# Interface changes in an antibody Fv against a DUF6314 domain-containing protein

The target is a DUF6314 domain-containing protein.

Target sequence: MGEFWPVPDVLAYLAGRWHATRSVRDLTGGDEGRFEGVTVFSPLARGGLLSRESGTFTWRGTARPAERTLRFLPGDAPGTADVRFADGRPFHGLDLATGHHVAEHPCAADLYRGEFTVRDADHWRTVWRVGGPAKDLLLTTDYERAGPPVTRTPGP

Starting Fv, numbered sequentially along each chain: VH: EVQLVQSGAEVKKPGESLKISCKGSGYTFTDDPIAWVRQMPGKGLEWMGMIDPDDSDTRYSPSFQGQVTISADKSITTAYLQWSSLKASDTAMYYCAREDEKNFKYADYWGQGTLVTVSS VL: DIVMTQTPLSSPVTLGQPASISCRSSQSLDLLGFFGGLSWLQQRPGQPPRLLIYKISDRASGVPDRFSGSGAGTDFTLKISRVEAEDVGVYYCMQDFDLPDTFGGGTKVEIK

Backbone model:
């Protein structure tokens, strides 16, 4: 039995609210950063989830607000996702049927490689390595479920 | 409604001290940091540093560290930029700008500028 | 410090024609889709700078829709779809991703 928790439907698993703790290490210069915040996956009207993350990013001792928006669209195969940036540009696919996934995203001279692991119903992790001529970053994010899965966004 | 009103132009001699001010109104002053930006005659913009008026946390560009002092008095909603000993090379326009960090609108409102002229 | 390189230095444009200004950063301002880090400022002659675009592509309040920003990573563009007389001035990109905040060298837009 592997250490991974199978997720046959990525969008159903991710829906809802998660606490996110991220470390960022610059492997070239040794600088470190931390993000503490919340990631909310909310239904999109035409299927999929809008991932909106917000919190505080501390880099070299300076804390500033930070946010990120991604779109998790239904993938080509059932239970998978097609992850895109906020502006619709492709980012990567996501298939967590085994509870593990490796994604790659080439961007100009850089290569983003992401490893996704699911521990249980309420905990998952990403490890992103961003390598290129001018940078070598390691981003480790731990997600912990902060509330029940959201199947529909409540009105105001 | 948001306004940053700076103190008037200054004509100084090398070696003199100077403190210029930036008064904010139309918003909660302690919610948003104030940055100071230098523009030398005919040149571009240079970020000097910023202060969070809520706790007086102050950050400087390495180029200006030790050259100026940034401060604030939240009771009168005013930020300050000061020199202990001016040089001719300090002749420039100095702007304050609000950092609406919560909305990611960095430098969203600017003061009118304070011209500092340092000459013998 | 993150170095911001703007091109062109000067952009003489016929009224009603488009203008395009490029800004390149010495390192990525986008960390896996995180926003923040790139703004565009407009400085009309004799005036303080004015925030034009923030978060790469969002227009500040009161900014006409002929202004648009785009880009990702290290390459960013400000476009003016139809230049008007009031658009004369110097345009600066600014990064706030890593302190100190830094500006591009400026691009002068002028009517020819």
């Amino acid at each position: 039995m592997g250490e991974f928790w199978p997720v046959p439907d990525v969008l159903a698993y991710l829906a809802g609210r998660w606490h996110a703790t991220r470390s960022v290490r610059d492997l070239t210069g040794g600088d470190e950063g931390r993000f503490e915040g919340v990631t909310v996956f909310s239904p999109l009207a035409r299927g999929g989830l809008l991932s909106r993350e917000s919190g505080t990013f501390t880099w070299r001792g300076t804390a500033r607000p930070a946010e990120r928006t991604l779109r998790f669209l239904p993938g080509d195969a059932p239970g998978t996702a097609d992850v895109r940036f906020a502006d619709g540009r492709p980012f990567h696919g996501l298939d967590l049927a085994t509870g593990h996934h490796v994604a790659e995203h080439p961007c100009a001279a850089d290569l983003y490689r992401g490893e996704f692991t699911v521990r249980d119903a309420d905990h998952w992790r990403t490890v992103w390595r961003v390598g290129g001529p001018a940078k070598d970053l390691l981003l480790t994010t731990d997600y912990e479920r902060a509330g029940p899965p959201v199947t529909r966004t409540p009105g105001p | 409604e948001v306004q940053l009103v700076q103190s008037g132009a200054e004509v100084k001699k090398p070696g003199e001290s100077l403190k210029i001010s930036c008064k904010g109104s139309g918003y909660t002053f302690t919610d948003d940091p104030i940055a100071w930006v230098r523009q030398m005659p005919g040149k571009g913009l240079e970020w000097m540093g910023m202060i969070d008026p809520d706790d007086s946390d102050t950050r400087y560009s390495p180029s200006f560290q030790g050259q100026v002092t940034i401060s604030a008095d939240k009771s009168i909603t005013t930020a300050y930029l000061q020199w202990s000993s001016l040089k001719a090379s300090d002749t420039a326009m100095y702007y304050c700008a609000r950092e609406d960090e919560k909305n990611f609108k960095y430098a969203d409102y600017w003061g009118q500028g304070t011209l500092v002229t340092v000459s013998s | 410090d993150i170095v911001m390189t703007q091109t062109p230095l000067s952009s003489p444009v016929t009224l009603g024609q488009p203008a395009s200004i490029s800004c390149r950063s010495s390192q990525s301002l986008d960390l896996l889709g995180f926003f923040g880090g790139l703004s565009w400022l407009q400085q009309r002659p004799g005036q303080p700078p004015r925030l034009l675009i923030y978060k790469i592509s969002d227009r500040a309040s009161g900014v006409p829709d002929r202004f648009s920003g785009s880009g990702a990573g290290t390459d960013f563009t400000l476009k003016i779809s139809r230049v008007e007389a009031e658009d004369v001035g110097v345009y600066y990109c600014m990064q706030d991703f890593d302190l100190p905040d830094t500006f591009g060298g400026g691009t002068k837009v002028e009517i020819k």

Structures and outcomes alike are computed rather than measured, with each effect drawn from a comparison of predicted interfaces.

## 1. Heavy-chain F104I, light-chain F35R

Heavy-chain F104I with light-chain F35R is predicted to weaken binding greatly. Heavy-chain Phe104 lies against target Pro65, Ala66 and Glu67, while light-chain Phe35 only grazes the target. The mutant cannot be placed reliably; perhaps isoleucine covers that strand less well than a flat ring. The starting design remains the running best.

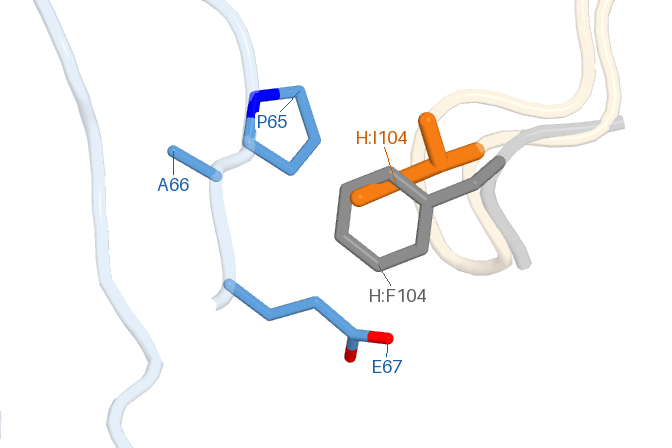
Heavy-chain F104I is overlaid on the earlier pose, with the old side chain gray, the new one orange, and target Pro65, Ala66 and Glu67 blue. Dashes in these pictures mark polar contacts in a single prediction; the text follows the consensus of the predictions, so the two can differ.

## 2. Heavy-chain R59L, light-chain L32V and G33D

Combining heavy-chain R59L with light-chain L32V and G33D ranks far worse, leaving no trustworthy pose. Before the changes, heavy-chain Arg59 hydrogen-bonds to the backbone of target Gly61, and light-chain Leu32 sits in a hydrophobic pocket formed by target Tyr112, Trp128 and Leu139. A leucine side chain cannot donate that bond, valine has less reach, and aspartate may crowd the glycine's site. Any of these could contribute.

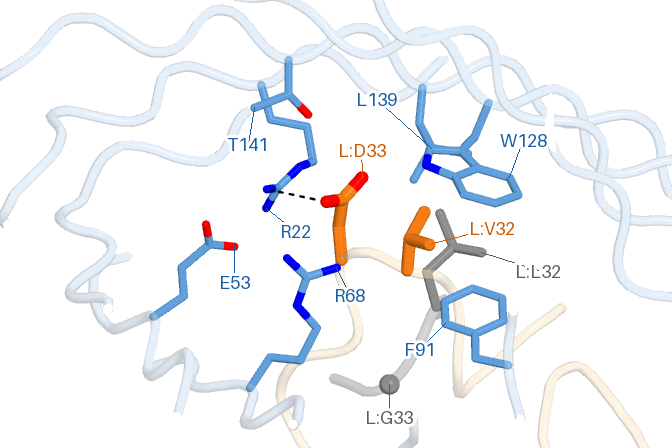
Light-chain L32V and G33D are shown with target Arg68, Phe91, Trp128 and Leu139.

## 3. Light-chain K55N, D98Y and D101F

Light-chain K55N, D98Y and D101F together come out behind in the prediction. They remove salt bridges to target Glu67, Arg60 and Arg64, respectively. The pose shifts, with light-chain Asn55 hydrogen-bonding to target Arg64 and light-chain Tyr98 resting on target Lys135 and Leu137. New heavy-chain salt bridges form but apparently do not make up for the original pairings.

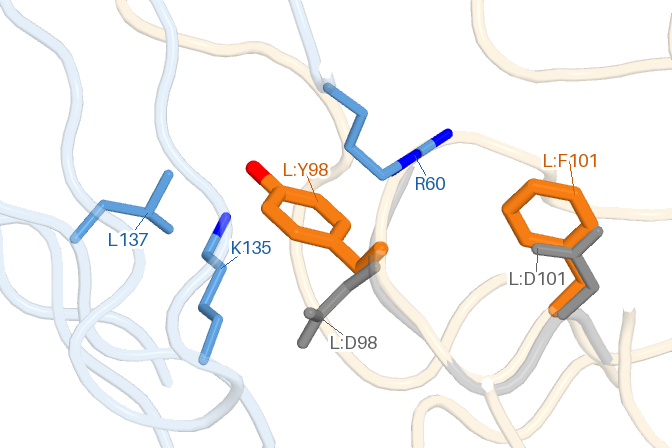
Light-chain D98Y and D101F appear with target Arg60, Lys135 and Leu137, the old binder overlaid on the new pose.

## 4. Heavy-chain E101W, light-chain G36K

Heavy-chain E101W plus light-chain G36K is expected to enhance affinity. Heavy-chain position 101 trades a salt bridge with target Arg64 for packing against that residue and Thr62, a plausible exchange since arginine lies well against aromatic rings. Light-chain position 36 has no lasting target contact before or after, though replacing glycine could reshape its loop, CDR-L1. There, Leu32 gains target Phe91 and loses Leu139, while light-chain Phe34 gains target Phe57 and loses Arg22. Both changes enter the running best.

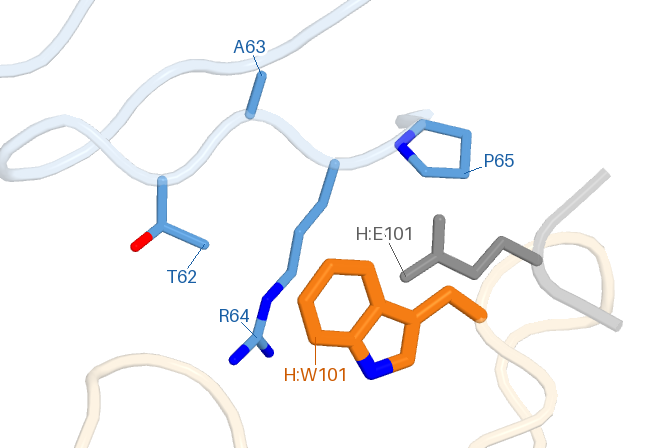
Heavy-chain E101W is shown beside target Thr62, Ala63, Arg64 and Pro65.

## 5. Heavy-chain F104M, light-chain L32W and F35I

With heavy-chain F104M and light-chain L32W and F35I, the mutant falls far behind in the prediction. In the running best, light-chain Leu32 nestles among target Phe91, Tyr112, Trp128 and Val130, where tryptophan may be too bulky. The other changes remove rings lying along target Arg64 to Glu67. No dependable pose emerges to distinguish these explanations.

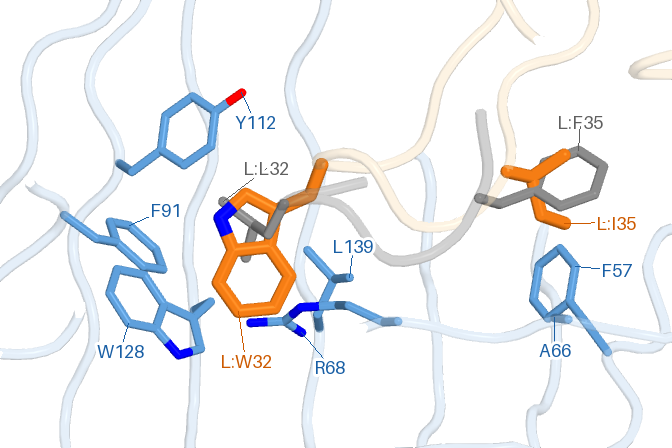
Light-chain L32W and F35I appear with target Phe57, Phe91, Tyr112 and Trp128.

## 6. Light-chain L32Y and G33R

Light-chain L32Y and G33R are expected to reduce affinity sharply. Tyrosine would bring bulk and a hydroxyl into the pocket, while arginine replaces a glycine that skims target Glu67 and Arg68. Crowding or charge repulsion is plausible, but the mutant's placement is uncertain.

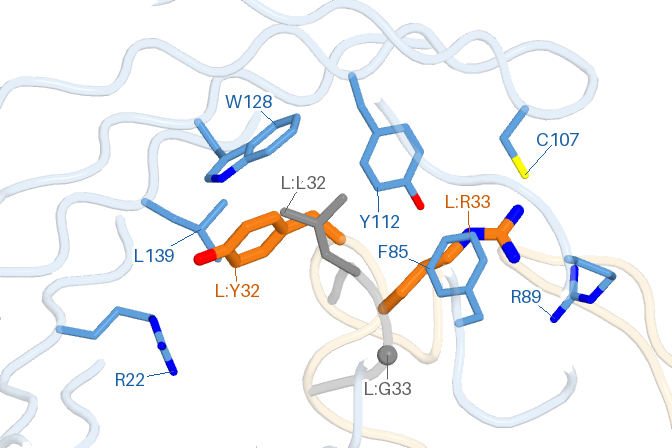
Light-chain L32Y and G33R are drawn with target Phe85, Arg89, Tyr112 and Trp128.

## 7. Heavy-chain Y106E, light-chain L32F

The pairing of heavy-chain Y106E and light-chain L32F ranks much worse. It removes the heavy-chain ring that rests on target Arg64 and enlarges the light-chain residue in the pocket. Glutamate could in principle pair with that arginine, but no credible complex supports this.

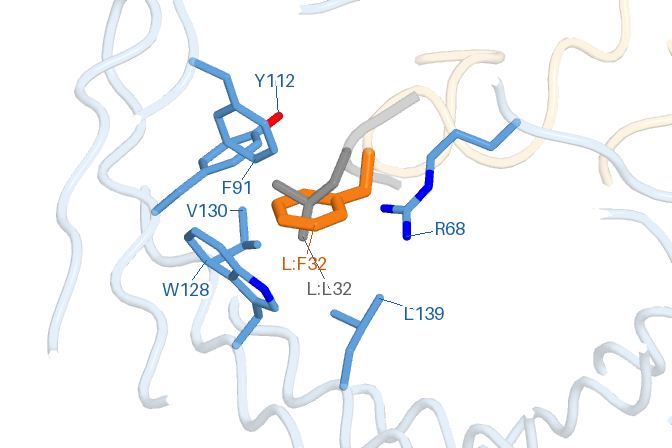
Light-chain L32F is shown with target Phe91, Tyr112, Trp128 and Val130.

## 8. Heavy-chain W101E, light-chain D101E

Heavy-chain W101E with light-chain D101E leaves predicted binding about the same. The restored heavy-chain glutamate touches target Pro65 instead of Thr62 and Arg64, and either light-chain acid only brushes target Arg64. The tie suggests that tryptophan is dispensable and that light-chain Lys36 may have helped in mutant 4, although the accompanying change prevents a clean test. The running best keeps heavy-chain Trp101.

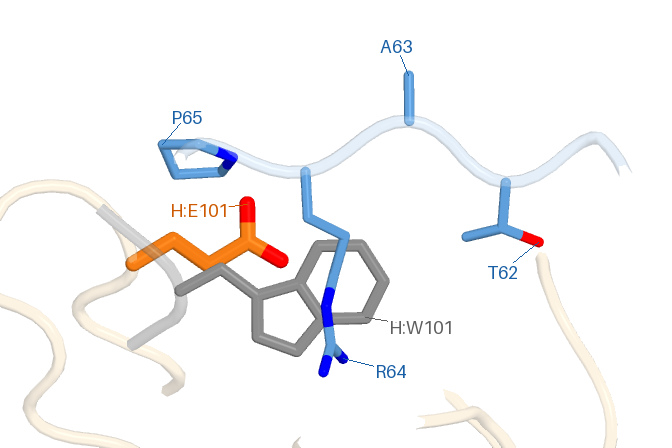
Heavy-chain W101E appears beside target Thr62, Arg64 and Pro65.

## 9. Light-chain L32F, F34W and D96T

Light-chain L32F, F34W and D96T are predicted to weaken binding. Light-chain Phe32 keeps the pocket contacts and adds target Leu139, so a ring can fit there. Light-chain Trp34 extends to target Arg22, Val24 and Glu67, and light-chain Thr96 retains the backbone hydrogen bond to target Arg64. Light-chain Ser28 loses hold of target Lys135, but otherwise the contacts do not explain the decline.

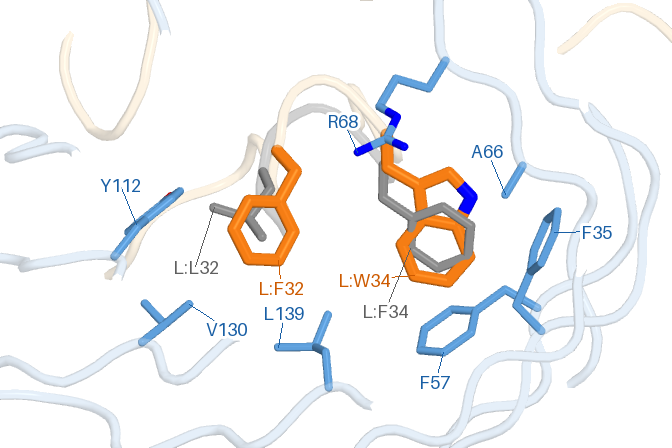
Light-chain F34W and L32F are shown with target Phe35, Phe57, Tyr112 and Leu139.

## 10. Heavy-chain W101P, light-chain F34L and K36G

A mutant carrying heavy-chain W101P with light-chain F34L and K36G ranks worse. The proline touches target Pro65 in place of Thr62 and Arg64, and light-chain Leu34 no longer reaches target Phe35 or Phe57. Although light-chain position 36 still makes no steady contact, its loop also loses contacts with target Lys135 and Val130. A less well seated CDR-L1 may be responsible.

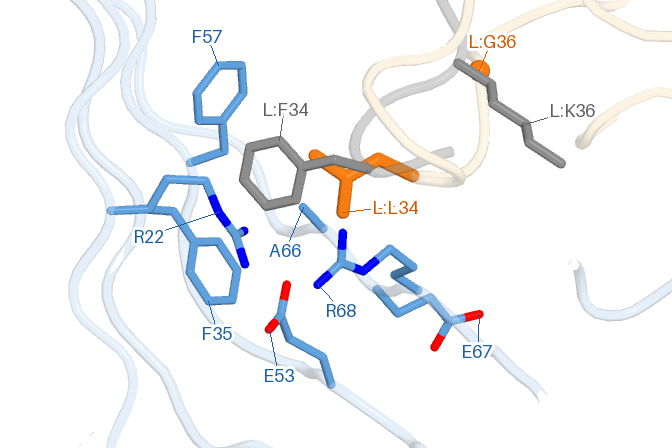
Light-chain F34L and K36G appear with target Phe35, Phe57, Ala66 and Arg68.

## 11. Heavy-chain F104S, light-chain L32Q and G33E

A large drop in affinity is expected from heavy-chain F104S with light-chain L32Q and G33E. Polar groups replace both the ring on target Pro65 to Glu67 and the leucine in the pocket, with a new charge next door. Burying such groups without partners is costly, which may explain why no convincing pose emerges.

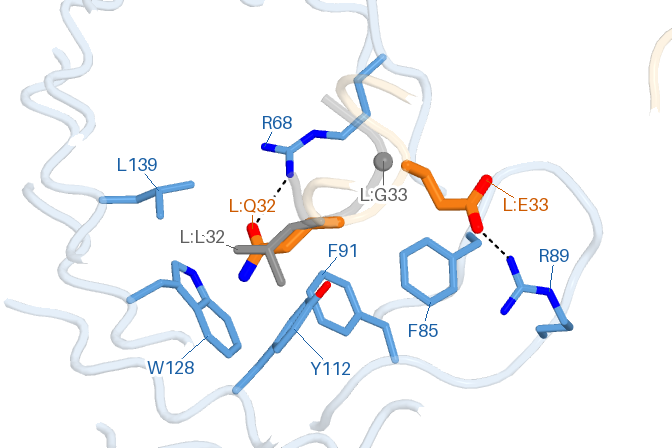
Light-chain L32Q and G33E are drawn with target Arg68, Phe85, Phe91 and Trp128.

## 12. Light-chain L32I, D96T and D101Y

Light-chain L32I, D96T and D101Y come out far ahead in the prediction. Light-chain Ile32 keeps leucine's pocket contacts, adding target Leu139 and a backbone hydrogen bond to target Arg68. Its similar volume and different branching may suit the pocket. Light-chain Tyr101 hydrogen-bonds to target Arg64, which the aspartate had scarcely reached, and light-chain Thr96 preserves its backbone bond there. Light-chain Phe34 also gains target Arg22, Val24 and Leu139. The changes share the credit, and all join the running best.

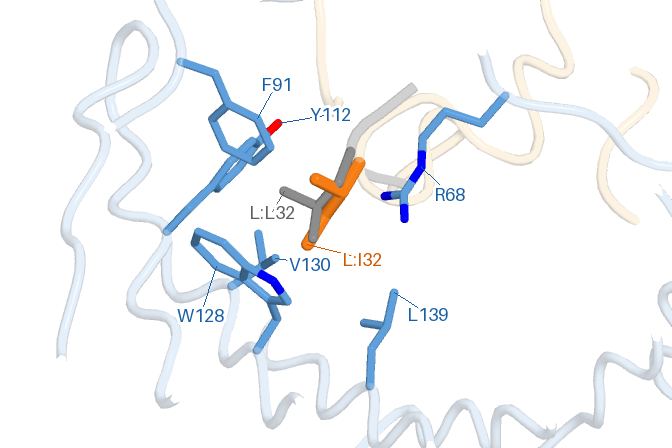
Light-chain L32I is shown among target Arg68, Phe91, Tyr112, Trp128, Val130 and Leu139.

## 13. Light-chain F34K, F97W and Y101Q

Predicted binding weakens greatly with light-chain F34K, F97W and Y101Q. In the running best, light-chain Phe34 covers a hydrophobic patch flanked by target Arg22 and Arg68, which could repel lysine. Light-chain Phe97 rests on target Phe57 and Trp59, and light-chain Tyr101 bonds to target Arg64. These contacts may suffer too, but the mutant's pose is too uncertain to tell.

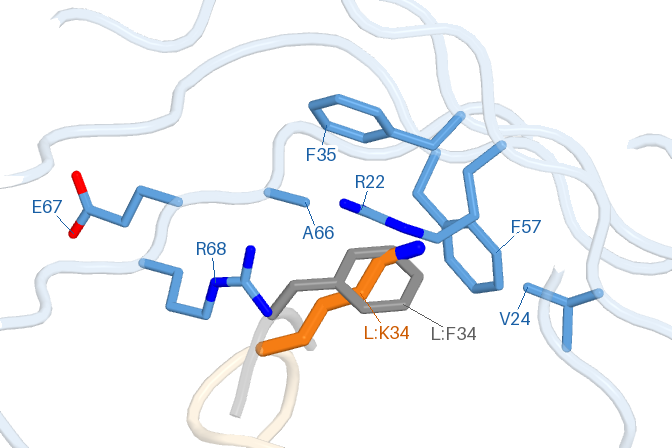
Light-chain F34K appears with target Arg22, Val24, Phe35, Phe57 and Arg68.

## 14. Light-chain S28D and F97D

Introducing light-chain S28D and F97D puts the mutant far behind in the prediction. Where serine touched target Lys135, light-chain Asp28 hydrogen-bonds to target Tyr112 but approaches the like charge of target Asp110. Light-chain Asp97 keeps the backbone bond to target Arg64 and gives up packing against Phe57 and Trp59. Repulsion and lost hydrophobic contact probably outweigh the new hydrogen bonds.

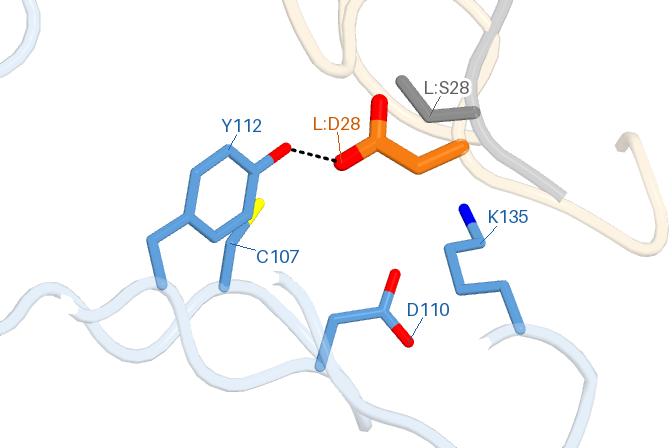
Light-chain S28D is shown with target Asp110, Tyr112 and Lys135, the old binder overlaid on the new pose.

## 15. Light-chain D30L, D98S and L99D

Light-chain D30L, D98S and L99D rank far worse, with no reliable binding geometry. Of the original light-chain residues, Asp30 and Leu99 have little target contact, whereas Asp98 lies against target Trp59 and forms a salt bridge with Arg60. Losing that bridge is a likely cause, though it is not isolated.

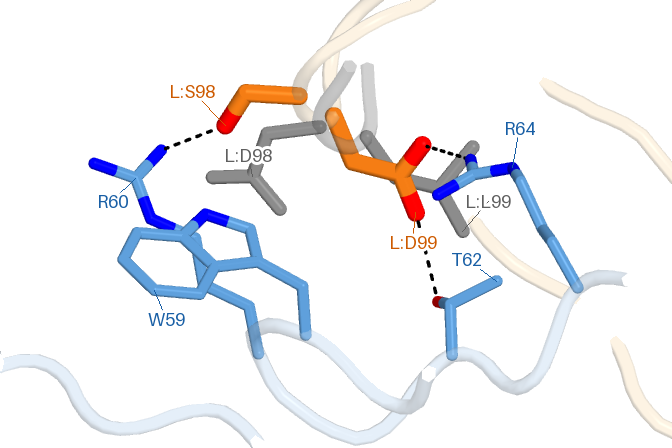
Light-chain D98S and L99D are drawn with target Trp59, Arg60, Thr62 and Arg64.

## 16. Heavy-chain R59K and D100G, light-chain F34I

Heavy-chain R59K and D100G with light-chain F34I are predicted to strengthen binding. Heavy-chain Lys59 keeps a hydrogen bond to target Thr62 but drops the one to Gly61. Light-chain Ile34 retains only target Arg22 and Arg68, and heavy-chain position 100 has no stable contact either way. These local contacts do not explain the gain. Glycine may let CDR-H3 settle differently, since heavy-chain Trp101 now reaches target Thr62 and heavy-chain Tyr106 switches from packing to hydrogen bonding with target Arg64. This mutant becomes the running best.

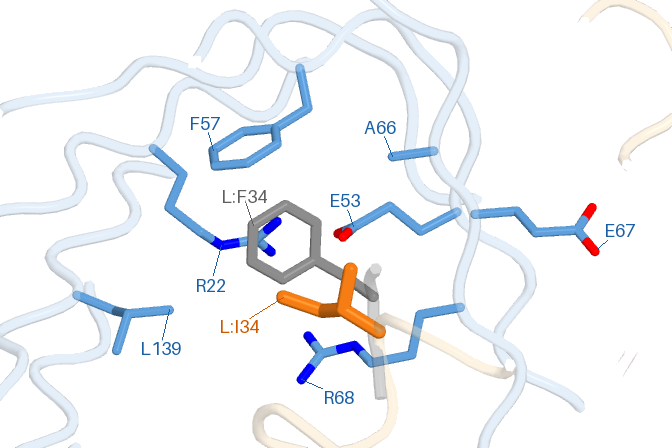
Light-chain F34I appears with target Arg22, Phe57, Arg68 and Leu139.

## 17. Heavy-chain F104K, light-chain I32Y

Heavy-chain F104K with light-chain I32Y is expected to reduce affinity substantially. A flexible, charged side chain replaces the ring on target Pro65 to Glu67, and a larger, more polar one replaces isoleucine in the pocket. The complex cannot be modelled with confidence, possibly because both sites are disturbed.

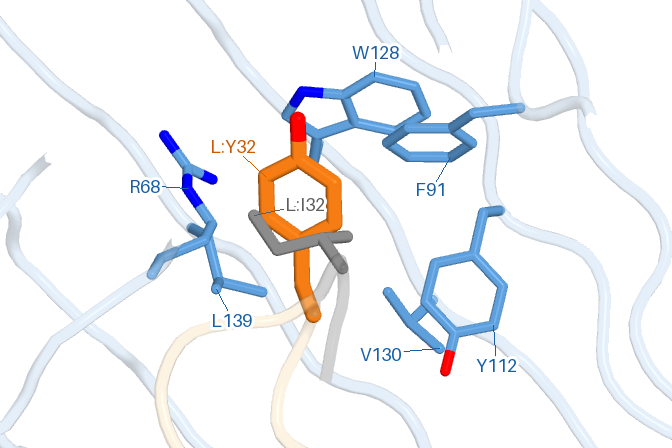
Light-chain I32Y is shown with target Phe91, Tyr112, Trp128 and Leu139.

## The final design and what the predictions favor

Mutant 16 is the overall best, ranking far above the start with a confidently predicted interface. It carries heavy-chain R59K, D100G and E101W, and light-chain L32I, F34I, G36K, D96T and D101Y.

Final Fv: VH: EVQLVQSGAEVKKPGESLKISCKGSGYTFTDDPIAWVRQMPGKGLEWMGMIDPDDSDTKYSPSFQGQVTISADKSITTAYLQWSSLKASDTAMYYCAREGWKNFKYADYWGQGTLVTVSS VL: DIVMTQTPLSSPVTLGQPASISCRSSQSLDLIGIFKGLSWLQQRPGQPPRLLIYKISDRASGVPDRFSGSGAGTDFTLKISRVEAEDVGVYYCMQTFDLPYTFGGGTKVEIK

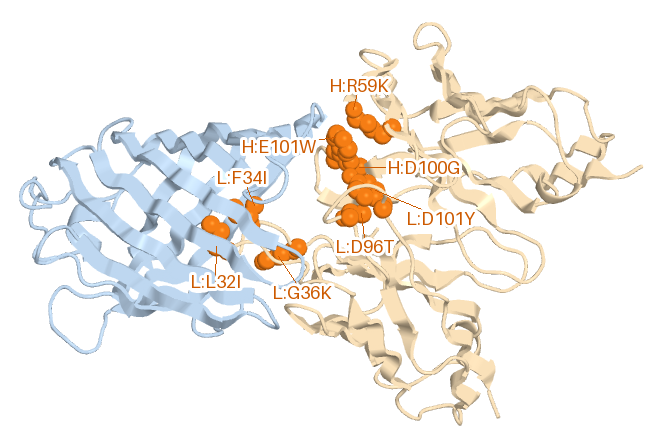
The whole final complex shows the target in pale blue and the binder in pale orange, with side chains that differ from the start as orange spheres.

Every mutant combines changes, so preferences at single positions are inferences. The predictions favor a medium-sized aliphatic residue, isoleucine or leucine, at light-chain position 32, facing target Phe91, Tyr112, Trp128 and Leu139, with glycine kept at light-chain position 33. Light-chain position 34 accepts phenylalanine or isoleucine, and broader contact there does not guarantee a better rank.

Along target Arg60 to Arg68, the predictions favor aromatic cover and matched polar partners. Heavy-chain Phe104 lies over target Pro65 to Glu67. Target Arg64 hydrogen-bonds with heavy-chain Tyr106, light-chain Tyr101 and the backbone of light-chain Thr96 and Phe97, and appears not to need a salt bridge. Target Arg60 and Glu67 keep their opposite charges in light-chain Asp98 and Lys55.

The predictions disfavor mutants that remove those salt bridges or replace heavy-chain Phe104, heavy-chain Tyr106 or light-chain Phe97. On the light chain, they also argue against smaller, aromatic or polar residues at position 32, charges at 33, lysine at 34, and an acid at 28 near target Asp110.